User: What surface does this minibinder cover on its target, a bacterial protein annotated as pancreas/duodenum homeobox protein 1?

Target: MISINRLSEIFSKNTLNKIFPPDRTDLFFEALLGDASEGAYDLRLLFQGADKNVLHFAFELQERPGHCLVCSLTYGLPHVFSKHPIINVDGIVNQIKEKIGENIKVTSWSLERTIQQTKNIHIIPLTITLDQPIGT

Starting binder: DSEEELEQLRKEIEKLREKVEKLAEEVDDDDEELEEIEEEMEEAFKEADEVDFDDEEEMEMFLSQLMNLFFKFNEKMKERRKAKAQ

Reply: Its first and third helices cover a largely helical patch, including target Leu32, Leu33 and the stretch from Val70 to His84. Every structure and outcome here is computed, with no experiment to confirm it.

User: Would Glu5Ser, Met67Tyr and Asn74Ile together hurt the binder's grip?

Reply: Yes, they are predicted to weaken it, and the variant has no reliable pose. In the template, the best design so far, Glu5 touches target Val70, Met67 nestles among target Leu32, Leu73 and Leu77, and Asn74 hydrogen-bonds to that Leu32's backbone. Isoleucine's side chain cannot make this bond, and tyrosine may fit the leucines poorly.

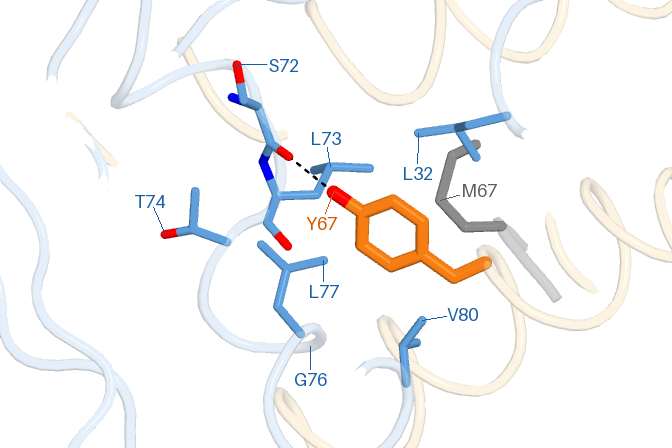
Met67Tyr near target Leu32, Leu73 and Leu77, with the old side chain gray, the new one orange and target residues blue. These views use one predicted model apiece and draw its polar contacts as dashes; some don't hold up in repeat predictions, and the text doesn't count them.

User: Tell me whether Glu5Tyr with Glu60Val leaves binding better or worse.

Reply: Far worse, by prediction, with no dependable placement. The template's Glu60 rests on target Pro78 and hydrogen-bonds to target Thr114, which valine's side chain cannot do. Tyrosine's bulk near target Val70 may also contribute.

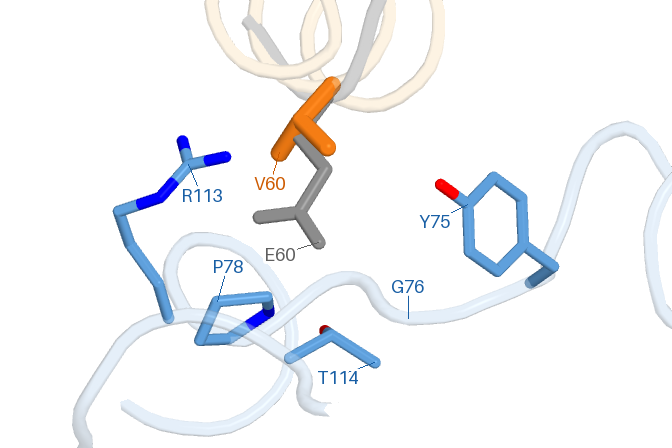
Glu60Val, overlaid on the earlier pose, near target Pro78 and Thr114.

User: True or false: Glu40Gln, Glu56Asp and Phe71Ile change binding very little.

Reply: True, as modelled, so the template stays. Binder position 40 has no steady contact, and 56 only grazes the target. Phe71 meets target Ala31, Leu32 and His84, whereas isoleucine keeps just Leu32, suggesting the ring is dispensable. Binder Asn74 also loses its hydrogen bond, while Glu60 gains packing against target Thr114.

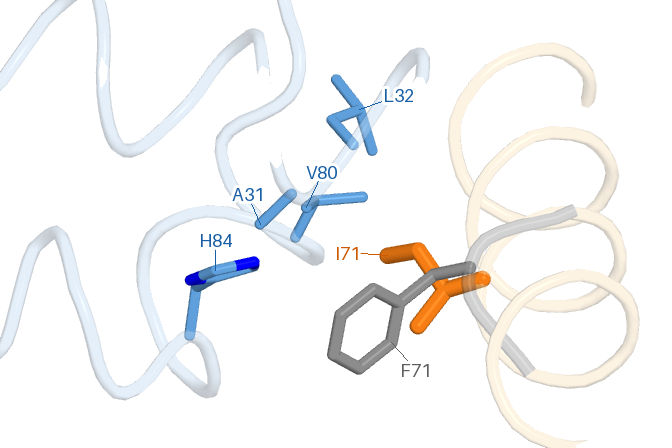
Phe71Ile beside target Ala31, Leu32 and His84.

User: Is complex formation favored or disfavored by Glu5Leu, Gln8Ile and Ser64Leu?

Reply: Strongly disfavored in the prediction, which settles on no pose. The template's Glu5 and Gln8 lie against target Val70 and Cys71, while Ser64 skims target Leu77, His79 and Val80. Leucine may need more room than serine's spot offers.

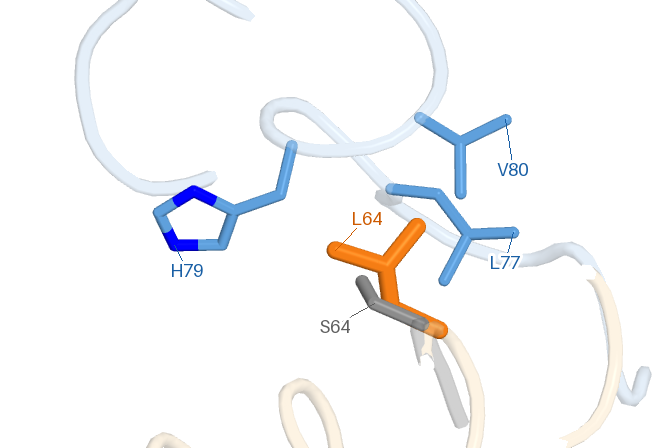
Ser64Leu, overlaid on the earlier pose, facing target Leu77, His79 and Val80.

User: Is binding better after Met67Leu and Phe70Glu, or not?

Reply: Not. It is predicted to be much worse, and the docking is uncertain. Branched leucine may not follow methionine's path among the target's leucines, and glutamate puts a charge where Phe70 covers the greasy target Leu33.

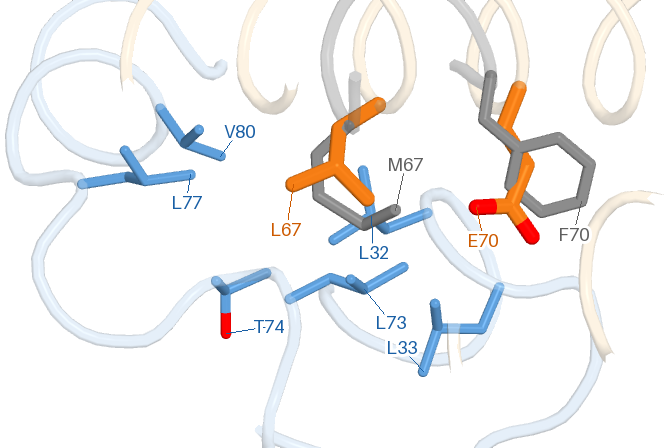
Met67Leu and Phe70Glu near target Leu32, Leu33 and Leu73.

User: Would Glu57Tyr, Glu60Ser and Ser64Phe hurt the grip?

Reply: Yes, severely, according to the prediction, and no trustworthy pose emerges. The template's Glu57 leans on target Arg113, so tyrosine removes an acid beside a positive charge. Serine may fall short of target Thr114, and phenylalanine may crowd binder position 64.

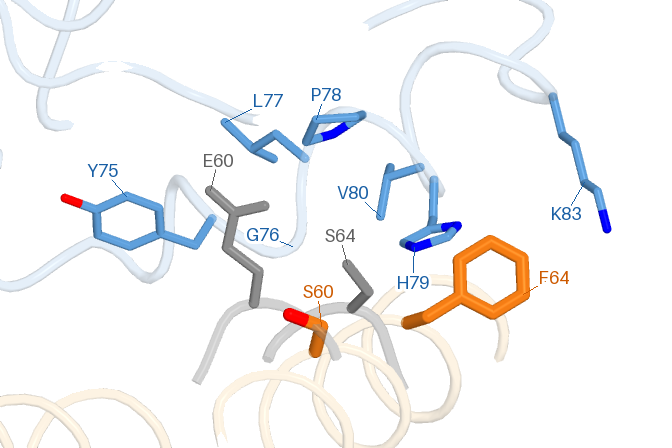
Glu60Ser and Ser64Phe near target Pro78, His79 and Val80.

User: Do Gln8Tyr, Glu12Tyr and Ser64Trp leave binding better or worse?

Reply: Much worse, as computed, with the binder's position unresolved. Gln8 and Glu12 already reach target Cys71 and Leu73, respectively. Large rings there and in place of Ser64 could hold the helices off the surface.

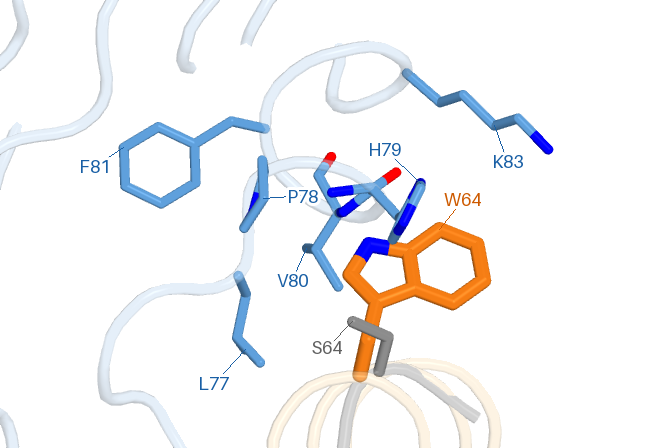
Ser64Trp, overlaid on the earlier pose, near target Leu77, His79 and Val80.

User: True or false: Glu60Arg with Met67Asp changes binding very little.

Reply: False; predicted binding deteriorates sharply, leaving no credible pose. Aspartate would bury a charge among the target leucines that Met67 covers, and arginine brings a positive charge near target Arg113. Either could be costly.

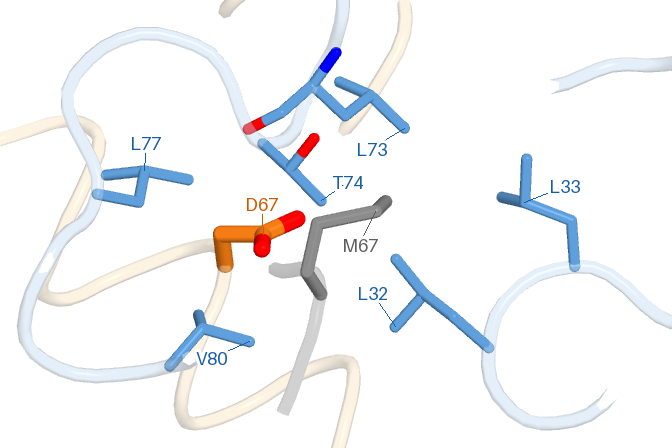
Met67Asp beside target Leu32, Leu73 and Leu77.

User: Is the complex favored or disfavored by Glu5Val, Leu16Val and Glu60Trp?

Reply: Disfavored, as modelled, and its arrangement is unclear. Valine is shorter than Glu5 and Leu16, so it may miss their partners, target Val70 and Leu73. Tryptophan probably cannot reproduce Glu60's hydrogen bonds to target Thr114.

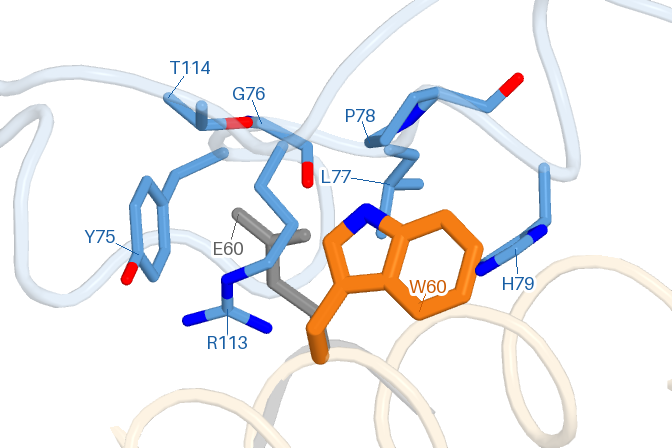
Glu60Trp, overlaid on the earlier pose, near target Pro78, Arg113 and Thr114.

User: Is binding better after Lys15Arg, Leu63Gln and Ser64Ala, or not?

Reply: Far better, by prediction, and this becomes the template. Lys15 has no steady partner, but arginine forms a salt bridge with target Glu38. Leu63 simply touches target Leu73; glutamine keeps that contact, adds target Tyr75 and hydrogen-bonds to the backbone of target Tyr75 and Gly76. Little Ala64 tucks against target Gly76 and His79.

Elsewhere, binder Glu12 shifts from target Leu73 to Cys71, Glu60 settles against target Tyr75 and Arg113, and binder Leu16 and Glu57 lose their packing. The new polar bonds plausibly help, though the swaps share the credit.

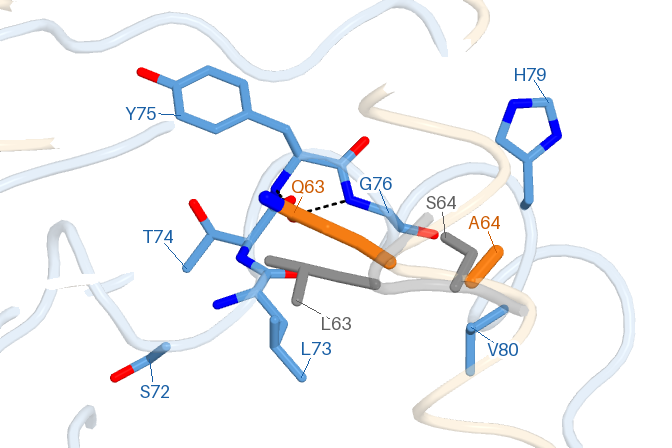
Leu63Gln and Ser64Ala beside target Leu73, Tyr75, Gly76 and His79.

User: Would Gln8Glu, Glu56Asn and Gln63Asn hurt the grip?

Reply: Yes, weaker binding is expected. Glu8 gains packing against target Val70 and Cys71, but neutral Asn56 gives up the template's salt bridge to target Arg113. Asn63 retains only target Leu73 and loses the backbone hydrogen bonds, apparently because it is a carbon too short.

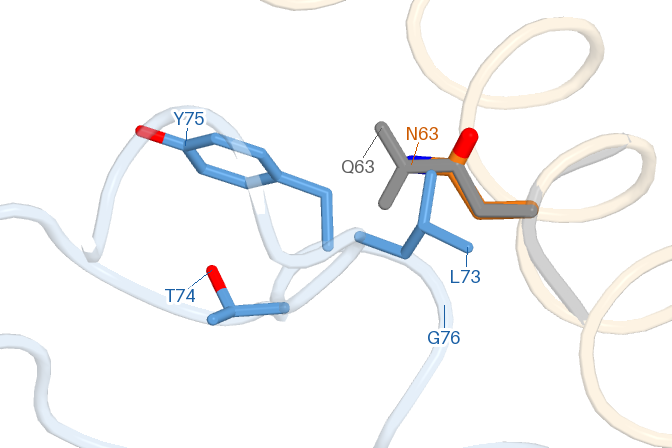
Gln63Asn near target Leu73, Tyr75 and Gly76.

User: Tell me whether Leu16Val, Gln63Val and Asn68Ile leave binding better or worse.

Reply: Far worse in the prediction, with no firm pose. The template's Leu16 and Asn68 only brush target Leu73 and Val80. That makes Gln63 the likelier loss, since valine's side chain cannot bond to the target backbone.

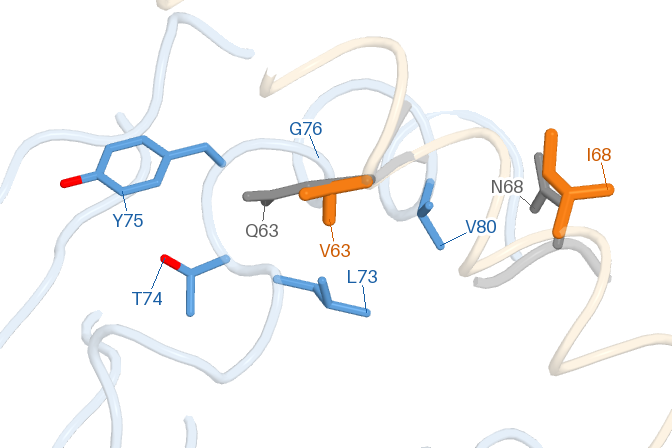
Gln63Val and Asn68Ile, overlaid on the earlier pose, near target Tyr75, Gly76 and Val80.

User: True or false: Gln8Met with Glu32Pro changes binding very little.

Reply: False; predicted binding improves, and both swaps enter the template. Gln8 only skims target Cys68, Val70 and Cys71, whereas flexible, nonpolar methionine lies against the latter two. Binder position 32, in the second helix, has no steady contact before or after. Methionine is the more obvious explanation, but an indirect effect of proline remains possible.

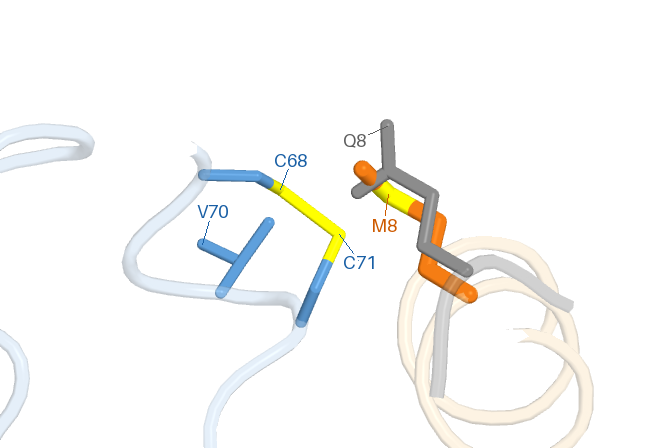
Gln8Met beside target Cys68, Val70 and Cys71.

User: Is the complex favored or disfavored by Lys19Ile, Glu56Asn and Gln63Tyr?

Reply: Heavily disfavored, as computed, and the binder cannot be placed reliably. Lys19 and Glu56 give up the charges that pair with target Glu38 and Arg113. Tyrosine is also probably the wrong shape to reproduce Gln63's backbone bonds.

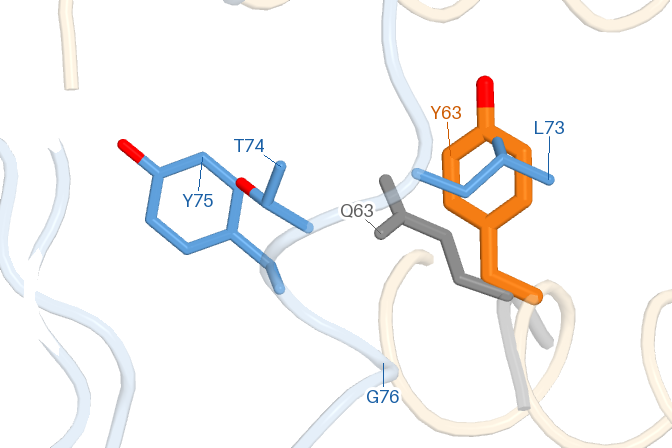
Gln63Tyr, overlaid on the earlier pose, near target Leu73, Tyr75 and Gly76.

User: Is binding better after Leu9Met, Phe70Leu and Phe71Ile, or not?

Reply: Better, yes, as modelled, and this is the new template. Met9 rests on target Leu73, which Leu9 only grazes in the previous template. Binder position 70 stays marginal beside target Ala31 and Leu32. Ile71 keeps target Leu32 and His84 but sheds the ring's contacts with target Phe28, Ala31 and Val80. Since Phe71Ile also appears in a neutral variant, methionine's reach may be what helps.

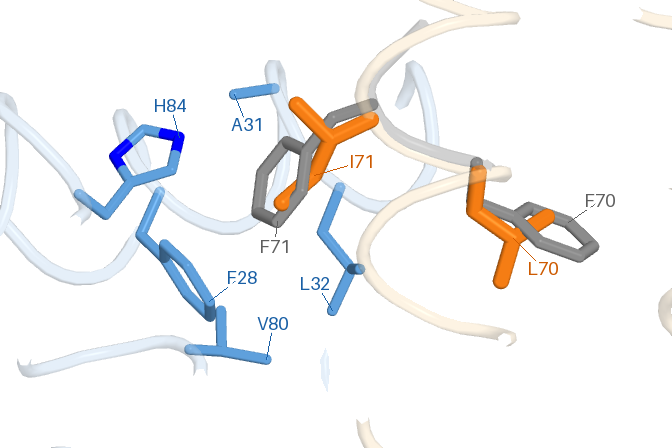
Phe71Ile and Phe70Leu near target Ala31, Leu32 and His84.

User: Would Asp30Val, Gln65Glu and Asn68Tyr hurt the grip?

Reply: No, predicted binding holds steady, and the template is unchanged. Binder positions 30 and 65 make no lasting contact either way. Tyr68 firms up asparagine's faint contact with target Val80 and hydrogen-bonds to the backbone of target His79. The contacts do not explain why this brings no gain.

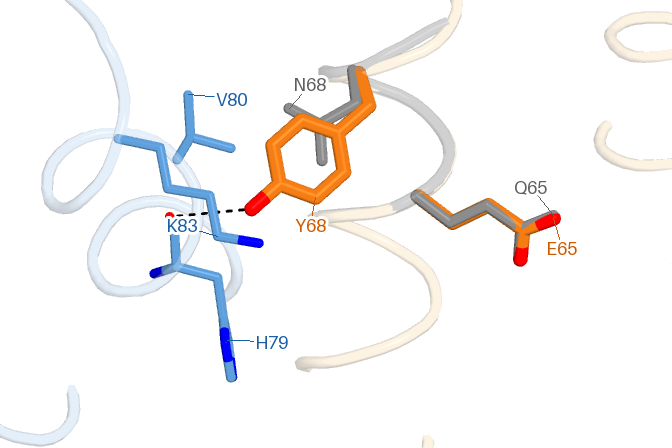
Asn68Tyr and Gln65Glu near target His79, Val80 and Lys83.

User: Do Arg15Met, Glu60Phe and Ala64Ile leave binding better or worse?

Reply: Far worse, by prediction. Met15 loses the salt bridge to target Glu38. Phe60 still lies against target Tyr75 and Arg113 but lacks glutamate's salt bridge to that arginine. Ile64 keeps target His79 and loses Gly76, again suggesting a tight space.

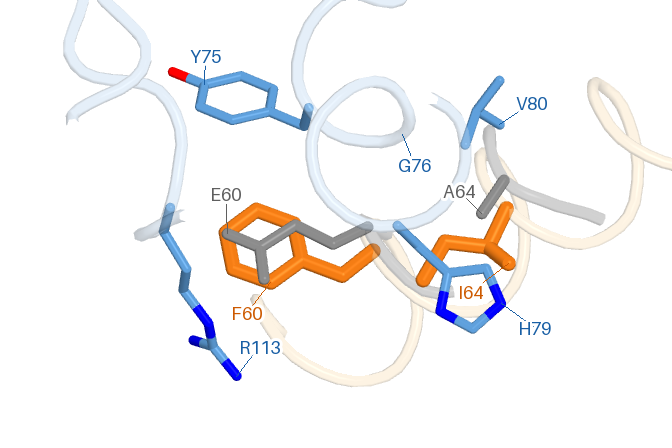
Glu60Phe and Ala64Ile near target Tyr75, Gly76, His79 and Arg113.

User: Which design comes out best overall?

Reply: The one carrying Gln8Met, Leu9Met, Lys15Arg, Glu32Pro, Leu63Gln, Ser64Ala, Phe70Leu and Phe71Ile. Its interface is confidently modelled, and its predicted binding far exceeds the starting design's.

Final binder: DSEEELEMMRKEIERLREKVEKLAEEVDDDDPELEEIEEEMEEAFKEADEVDFDDEEEMEMFQAQLMNLLIKFNEKMKERRKAKAQ

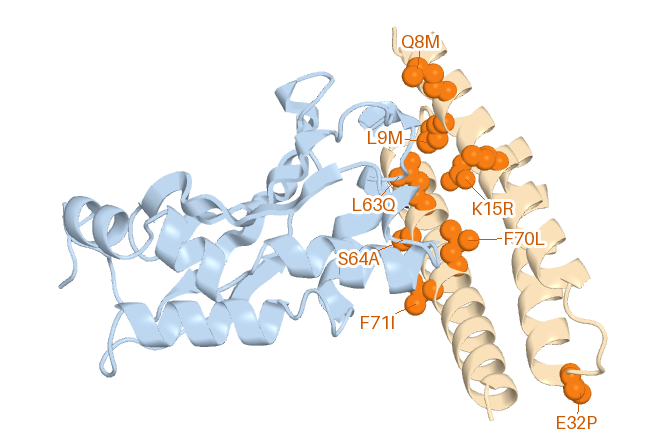
The whole final complex, with the target pale blue, the binder pale orange and side chains that differ from the start as orange spheres.

User: What does this target want from a binder?

Reply: The predictions favor a nonpolar center with well-placed polar partners, though every swap comes in a group, so individual roles are inferred. Binder Met67 covers target Leu32, Leu73 and Leu77, flanked by Ile71, while Met8 and Met9 cover target Val70, Cys71 and Leu73. Binder position 63 suits glutamine, which reaches the backbone of target Tyr75 and Gly76, and position 64 suits small alanine. Binder Asn74 bonds to the backbone of target Leu32.

Around the edges, the predictions favor positive Arg15 and Lys19 facing target Glu38, and negative Glu56 and Glu60 facing target Arg113. They disfavor variants that remove those charges, put bulk at binder position 64, replace Gln63, or give up Met67, even for another nonpolar residue.